The target is a YgiT-type zinc finger protein from Moorella.

Target sequence: MGGSQVKRYCYWCDKDVDYRTVEKVATVEIRGVRVAYPAKIALCCECGKEIYVPGFDDANIENAQRAYREKVEKGYA

Starting antibody Fv, numbered sequentially along each chain (H: heavy, L: light, target residues unprefixed): VH: EVQLQQSGTVLARPGASVKMSCEASGYSFRYFNIHWLKKRPGQGLEWIGTIKPAFLDASYNQRFKGKAKLTAVTSTSTAYMELSSLTNEDSAVYYCTRGVTGPFQKEVLMYWGQGTTLTVSS VL: DIQMTQTTSSLSASLGDRVTISCRASQDIGNYLTWYQQKPDGTVKLLIYYASDLKSGVPSRFSGSGSGTDYSLTISNLEQEDVANYFCQQSDEYPYTFGGGTKLEIK

Modelled complex:
Amino acid sequence: MGGSQVKRYCYWCDKDVDYRTVEKVATVEIRGVRVAYPAKIALCCECGKEIYVPGFDDANIENAQRAYREKVEKGYA
Amino acid sequence: EVQLQQSGTVLARPGASVKMSCEASGYSFRYFNIHWLKKRPGQGLEWIGTIKPAFLDASYNQRFKGKAKLTAVTSTSTAYMELSSLTNEDSAVYYCTRGVTGPFQKEVLMYWGQGTTLTVSS
Amino acid sequence: DIQMTQTTSSLSASLGDRVTISCRASQDIGNYLTWYQQKPDGTVKLLIYYASDLKSGVPSRFSGSGSGTDYSLTISNLEQEDVANYFCQQSDEYPYTFGGGTKLEIK
Repeated sequence: MGGSQVKRYCYWCDKDVDYRTVEKVATVEIRGVRVAYPAKIALCCECGKEIYVPGFDDANIENAQRAYREKVEKGYA
Repeated sequence: EVQLQQSGTVLARPGASVKMSCEASGYSFRYFNIHWLKKRPGQGLEWIGTIKPAFLDASYNQRFKGKAKLTAVTSTSTAYMELSSLTNEDSAVYYCTRGVTGPFQKEVLMYWGQGTTLTVSS
Repeated sequence: DIQMTQTTSSLSASLGDRVTISCRASQDIGNYLTWYQQKPDGTVKLLIYYASDLKSGVPSRFSGSGSGTDYSLTISNLEQEDVANYFCQQSDEYPYTFGGGTKLEIK
């Protein structure tokens, strides 16, 4: 079974591309509260810009929501 | 094949409220912000605000606070804008747009709906 | 709020001409500047993003330039299909703001 990865559409290149995964701390503001969360980011191998990969979105949303809940529970204000 | 389909033309009277829709397809609706814009004849576009569907969290241009209310229903991949206390100044074409995540976390408004025309007449 | 100014509201030119449309920001926007084309039927297309990056599928006769507060869109070898309203937009900070537009007509 080969280890090849399914290509994904890159809006910037207007074609399906190979991508590489980067894990980093990202930030988002939720209801006025800025939170940091671990994010999984796909980068187009052709142009280096971020692209959409199914599954990354759900994981990133869940991690951001968890970070928000934890910050609110600690009484951040 | 990202598409944003907006609801049809609205004719309204002063003082009324209107709710228009932006139905999205071809992508993960929850992950990307939807922005709303106003275009009046002879004037530039105005940014009304944005909604983050994953969190149902909206941010507004101060000029539209109290005028516009942005919501989304993720199960139907549809964003909504409600305009209240309508006046002739609200007569405009309204666009919904989706940003594309750029490498610097600044959004580029890449996908546009066809626009919804609102006419407020006395 | 960042004000975006396009001093030319309409522009008339001939087929094959080269035109330049200017856009000025009230403060440095770090090249977070996008150019759009709105055709007479109301459809809006992105032409240039990040001041000078050409969107894939847009003819190479379109180009963007500038930095800081001063930006330009250049259209070479004008064609009839280029009849449209062209406007700039900054995305450096909320609220996003737009230039007033420049309507291009062919003589």

The structures and every effect on binding described here come from computation, not from experiment.

The first mutant, H:P53I in CDR-H2, is predicted to improve binding. Neither residue holds a steady contact with the target. Elsewhere, L:K55 gains a hydrogen bond to the Y11 backbone and a salt bridge with D14, while the H:A54 backbone loses its hydrogen bond to Q65. Removing the proline may let the antibody settle differently, so the benefit is probably indirect. This mutant becomes the parent sequence.

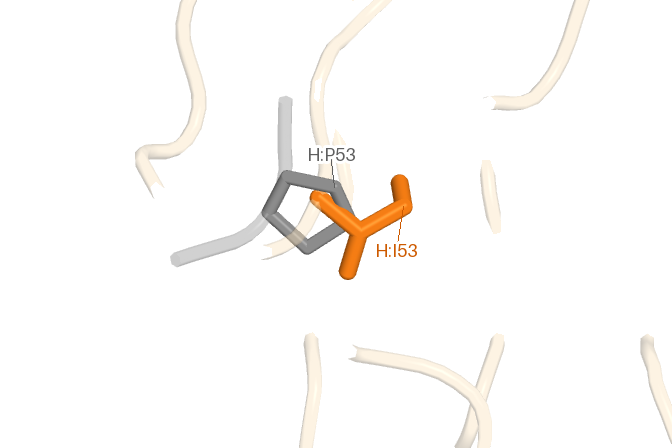
H:P53I, with the old side chain in gray and the new in orange; target residues, blue in these close-ups, are too distant to appear. The close-ups each come from a single predicted structure, whose polar contacts are dashed; some don't hold up in repeat predictions, and the text doesn't count them.

H:R30P in CDR-H1 is predicted to be very harmful. Arginine forms a salt bridge with D58 on a target helix, whereas proline only grazes I61. L:K55 and L:S56 also lose contacts with D14. The missing charge pair is a likely cause, though proline may also strain the loop.

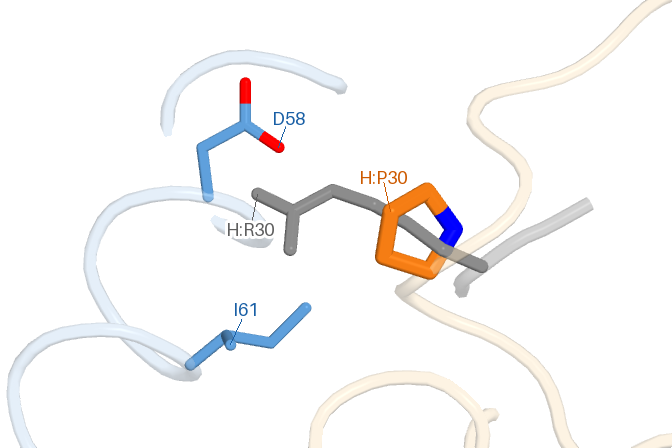
H:R30P with target residues D58 and I61.

The double mutant H:K52Q + H:T101K is predicted to be helpful. In CDR-H2, a lysine resting against V28 gives way to a glutamine that hydrogen-bonds to the backbone of E29, on a target strand. In CDR-H3, a threonine that hardly reaches W12 and E50 becomes a lysine that forms a salt bridge with E50. Both are sensible polar pairings, but their contributions cannot be separated. Both mutations join the parent sequence.

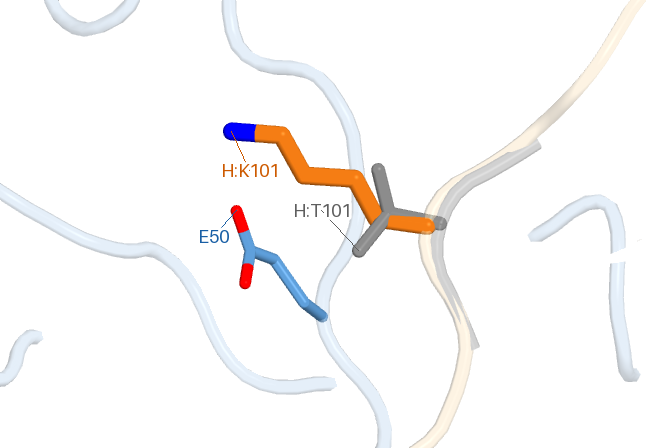
H:T101K with target residue E50.

L:G30S is predicted to leave binding essentially unchanged. This CDR-L1 position has no lasting target contact as either glycine or serine. L:S56 gains a hydrogen bond to D14 and the H:K101 salt bridge with E50 disappears, which suggests that the bridge is not essential. The parent sequence is retained.

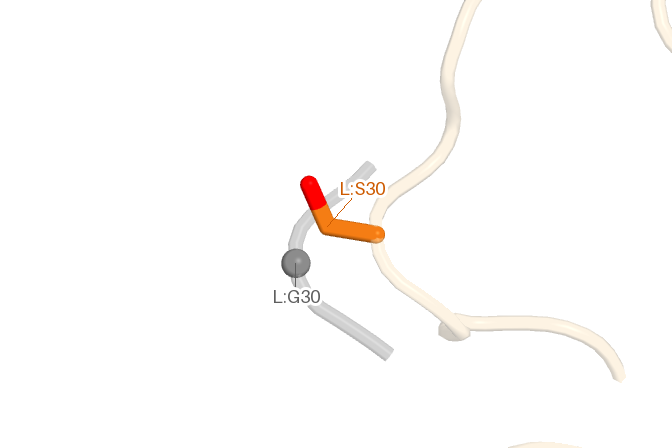
L:G30S, with no target residue near enough to draw.

Together, H:Y31N + H:F32Y in CDR-H1 are predicted to impair binding. H:Y31 lies against Y52, D57, D58 and I61 and hydrogen-bonds to D58, but the smaller asparagine reaches only Y52 and D57. At H:32, tyrosine keeps the phenylalanine's contact with Y11 and gives up Y52. H:M110 also leaves Y11. Reduced aromatic packing plausibly explains the result, without singling out either mutation.

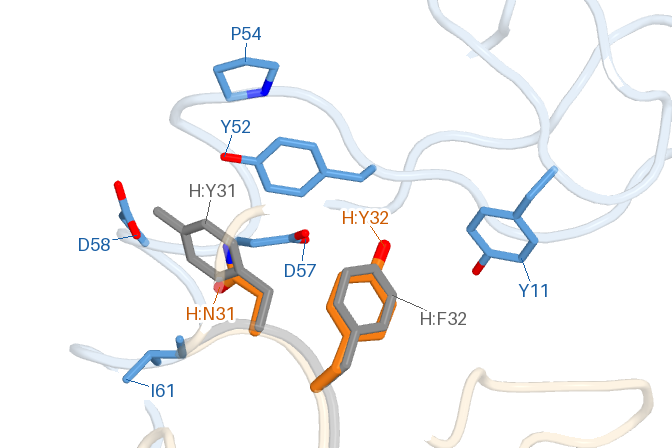
H:Y31N + H:F32Y with target residues Y11, Y52, P54, D57, D58 and I61.

H:A54S in CDR-H2 is predicted to be harmless. Serine is close to alanine in size and sits against I61 in the same way, with no new bond from its hydroxyl. The H:K101 bridge to E50 again drops out at no evident cost. With nothing gained, the parent sequence keeps alanine.

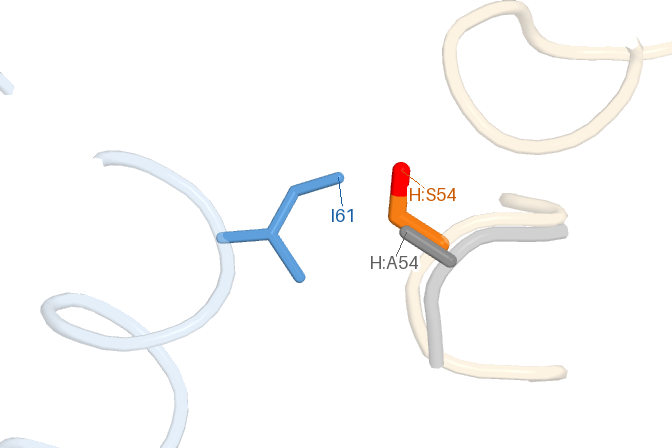
H:A54S with target residue I61.

For H:D57E, also in CDR-H2, the prediction is severely impaired binding. Like aspartate, glutamate lies against R31 and hydrogen-bonds to its backbone. Nearby, however, the backbone hydrogen bond from H:F55 to R31 is lost. So are the H:M110 contact with Y11 and the H:K101 bridge, although L:S56 gains a bond to D14. The extra methylene may push the loop out of register with the target backbone, even though the charge is conserved.

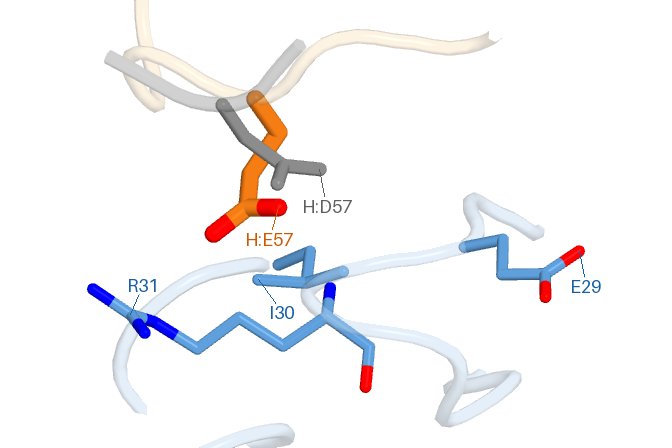
H:D57E with target residues E29, I30 and R31.

H:D57H + L:S56I is predicted to do great harm. Histidine still touches R31 but makes no hydrogen bond to it, and the bonds from H:Q52 to E29 and H:F55 to R31 go too. H:F55 picks up I61 as H:R30 leaves it. In CDR-L2, isoleucine stays against C13 but loses the serine's bond to the C13 backbone and its contact with D14. Polar anchors thus fail on both chains, and either mutation could be responsible.

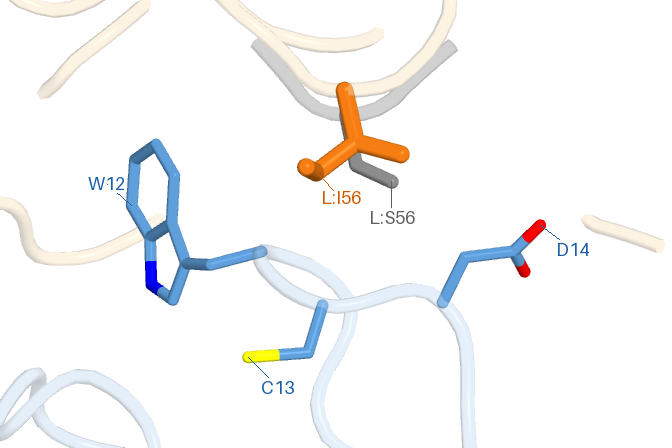
L:S56I with target residues W12, C13 and D14.

H:A54Y is predicted to be strongly harmful. Tyrosine touches Q65 as well as I61, but H:R30 loses I61, H:F55 loses A64 and H:K101 loses E50. Since serine is tolerated here, the likely problem is size: the ring appears to displace its neighbours from the helix.

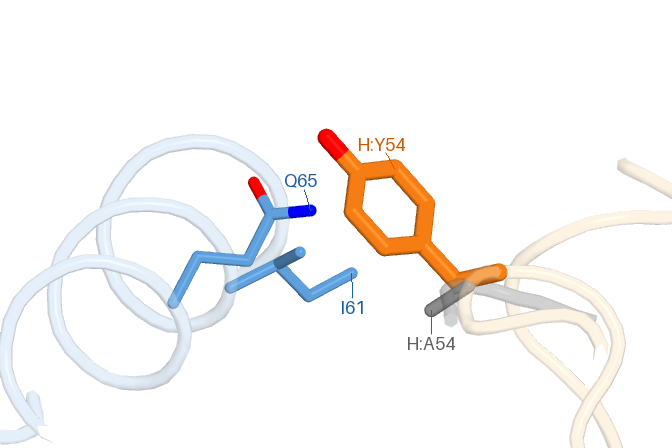
H:A54Y with target residues I61 and Q65.

Combining H:S28L + H:D57Y is predicted to impair binding sharply. In CDR-H1, leucine trades the serine's hydrogen bond and packing with Y52 for contact with P54, which H:Y31 now also touches. The new tyrosine rests on R31 but bonds to the backbone of G32 instead, and the H:K101 bridge is lost. The blame cannot be divided, yet all three replacements of H:D57 coincide with loss of the H:F55 backbone bond to R31, suggesting that aspartate supports that pairing.

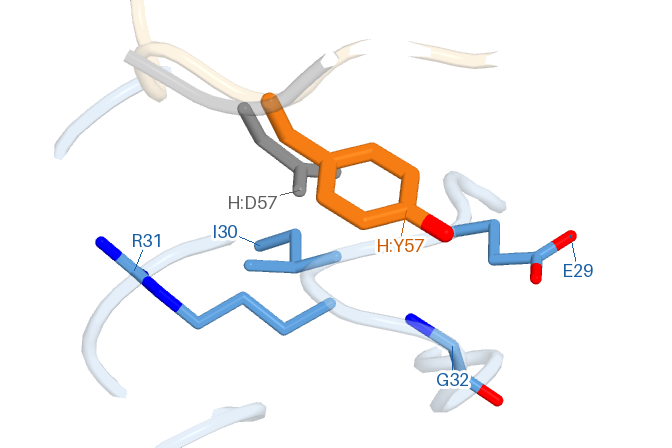
H:D57Y with target residues E29, I30, R31 and G32.

The framework mutation L:Y49F is predicted to be neutral. Phenylalanine preserves the packing against W12 and K49 and gives up only the hydrogen bond to K49, so the hydroxyl seems dispensable. The parent sequence stays as it is.

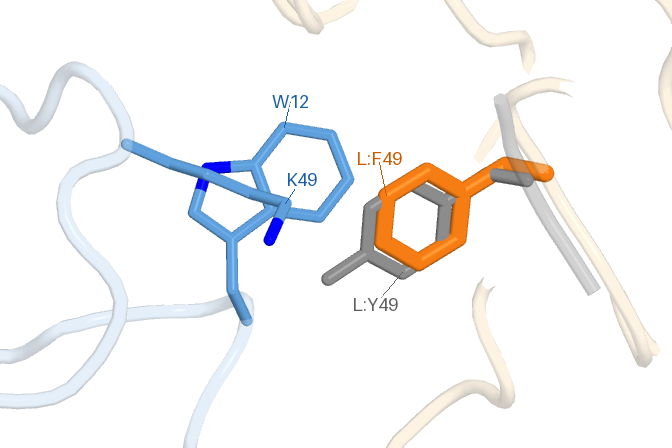
L:Y49F with target residues W12 and K49.

A large impairment of binding is predicted for H:F32M + H:F55H. Methionine holds neither of the H:F32 contacts with Y11 and Y52, and H:S28 loses its bond to Y52. At H:55 in CDR-H2, histidine keeps I30, Q65 and the backbone bond to R31, and adds a hydrogen bond to Q65, but no longer reaches A64. The new polar contact apparently cannot compensate for the hydrophobic packing lost across the two sites.

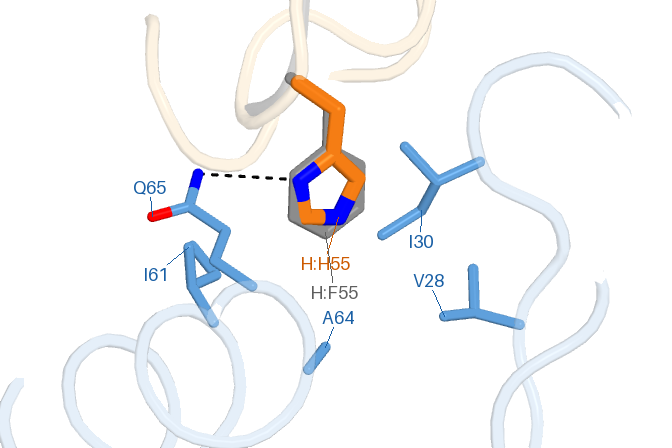
H:F55H with target residues V28, I30, I61, A64 and Q65.

H:V100Q in CDR-H3 is predicted to improve binding. Glutamine lies against Y11 and W12 just as valine does, so its own contacts do not explain the gain. Around it, H:V2 now touches Y11, and H:Y31 packs against P54 and bonds to its backbone, while H:S28 loses its bond to Y52. A small shift in how the heavy chain sits may be responsible. The mutation is added to the parent sequence.

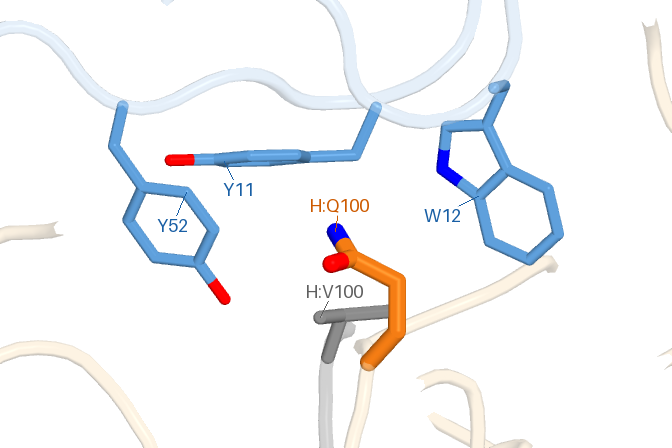
H:V100Q with target residues Y11, W12 and Y52.

On this updated parent sequence, H:A54Y is predicted to be harmful. Tyrosine touches only I61, as alanine does. H:R30 again loses I61, H:F55 exchanges V28 for I61, and H:Y31 loses its bond to P54. The penalty is smaller than before, but crowding at the helix remains the likely cause.

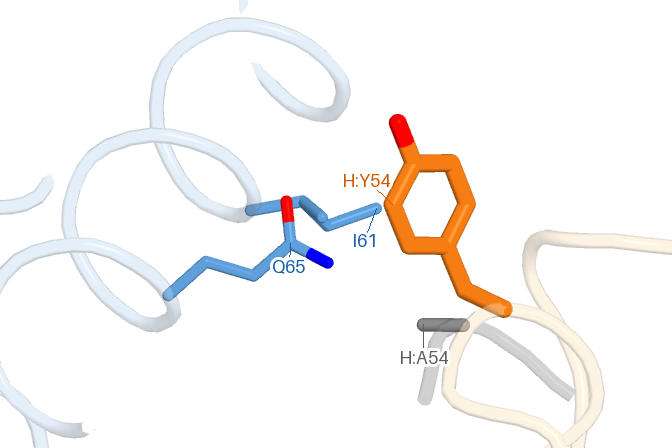
H:A54Y in the H:V100Q background, with target residues I61 and Q65.

L:K55Y in CDR-L2 is predicted to make little difference. Tyrosine keeps the hydrogen bond to the Y11 backbone and replaces the salt bridge to D14 with packing against W12. The H:K101 backbone gains a bond to W12 as H:V2 leaves Y11. These exchanges seem to balance, and lysine stays in the parent sequence.

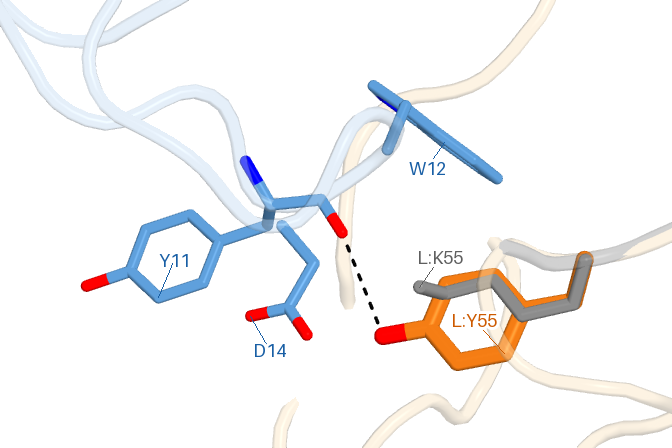
L:K55Y with target residues Y11, W12 and D14.

H:F55I + H:R98Q is predicted to be highly harmful. Isoleucine retains I30 and Q65 but loses V28, A64 and the backbone bond to R31. In CDR-H3, glutamine fails to keep the arginine's contact with Y11. H:V2 also leaves Y11 and H:Y31 leaves P54, and new contacts from H:S28 to Y52 and L:D53 to K49 do not make up for this. Neither mutation is isolated, but isoleucine, like histidine, seems unable to span the patch that phenylalanine covers.

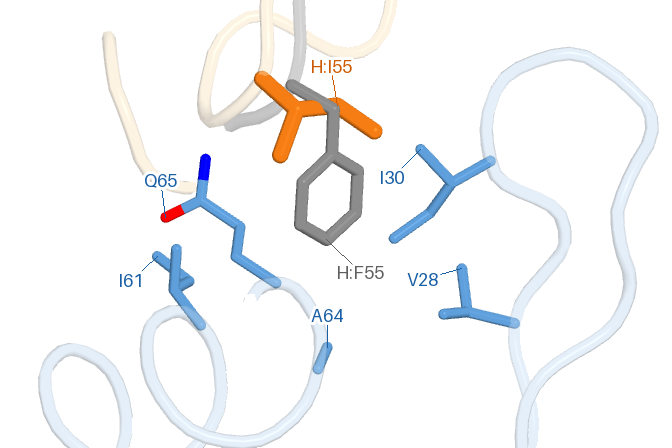
H:F55I with target residues V28, I30, I61, A64 and Q65.

H:Q105Y in CDR-H3 is predicted to be harmless. Glutamine only brushes K24 and E50, while tyrosine forms a hydrogen bond to K24. Such a peripheral bond may be worth little when water can satisfy both partners, and the mutation is not carried forward.

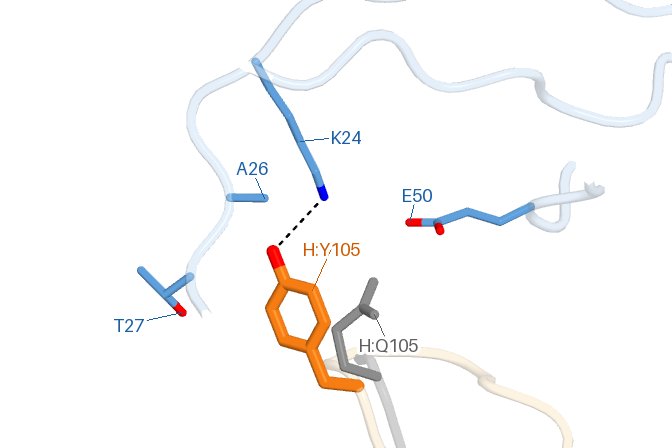
H:Q105Y with target residues K24, A26, T27 and E50.

H:R98W is predicted to impair binding. Tryptophan lies against Y11 as arginine does, and H:Y27 gains contact there too. However, H:F32 loses both Y11 and Y52, and H:F55 loses V28. The bulky indole probably displaces H:F32, whereas the long, slender arginine reaches Y11 and leaves room for it.

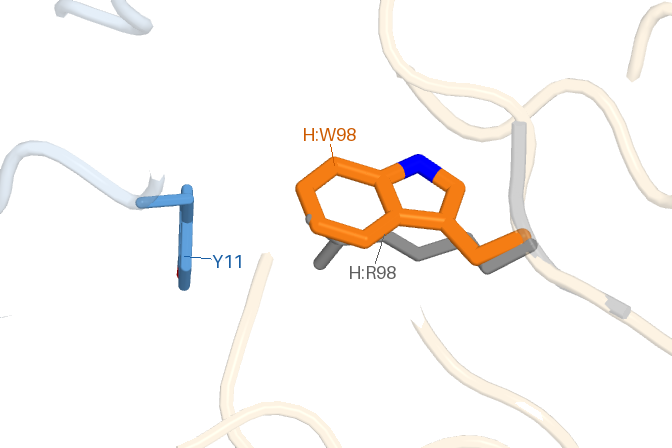
H:R98W with target residue Y11.

The best design overall carries H:K52Q + H:P53I + H:V100Q + H:T101K. It is predicted to bind far better than the starting antibody, and its modelled interface is of high confidence.

Final sequence: VH: EVQLQQSGTVLARPGASVKMSCEASGYSFRYFNIHWLKKRPGQGLEWIGTIQIAFLDASYNQRFKGKAKLTAVTSTSTAYMELSSLTNEDSAVYYCTRGQKGPFQKEVLMYWGQGTTLTVSS VL: DIQMTQTTSSLSASLGDRVTISCRASQDIGNYLTWYQQKPDGTVKLLIYYASDLKSGVPSRFSGSGSGTDYSLTISNLEQEDVANYFCQQSDEYPYTFGGGTKLEIK

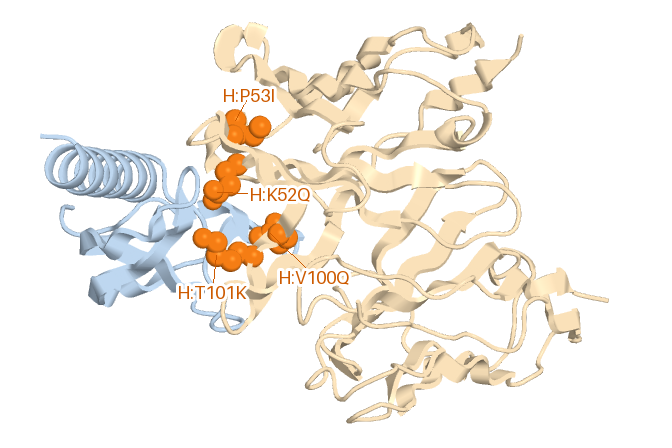
The whole final complex, with the target in pale blue, the antibody in pale orange and the side chains that differ from the start as orange spheres.

Against this target, the predictions favor a binder that covers three neighbouring areas. On the helix bearing D58 and I61, they favor arginine at H:30 to pair with D58, tyrosine at H:31 to spread from Y52 to I61, and a small residue, alanine or serine, at H:54. Along V28 to R31, they favor phenylalanine at H:55, reaching across to A64 and Q65, with the short aspartate at H:57 and glutamine at H:52 bonding to the target backbone. Around Y11 and W12, they favor phenylalanine at H:32, arginine at H:98 and glutamine at H:100, alongside packing from H:V108, H:M110 and H:Y111. The light chain completes this patch with tyrosine or phenylalanine at L:49, lysine or tyrosine at L:55, and the serine at L:56 that bonds to C13 and D14. The preferences at H:31, H:32, H:52, H:55 and L:56 are less certain, because they rest on paired mutations.

Isoleucine is favored over proline at H:53 despite making no steady contact. The H:K101 bridge to E50 comes and goes and is absent from the final model, so it should not be relied on, and L:30 and H:105 offer no predicted gain from the residues tried. The changes to avoid are proline at H:30, large rings at H:54 or H:98, longer or bulkier residues at H:57, and loss of aromatic coverage at H:31, H:32 and H:55. Even a mutation that keeps its own contacts can be predicted to impair binding when it costs its neighbours theirs.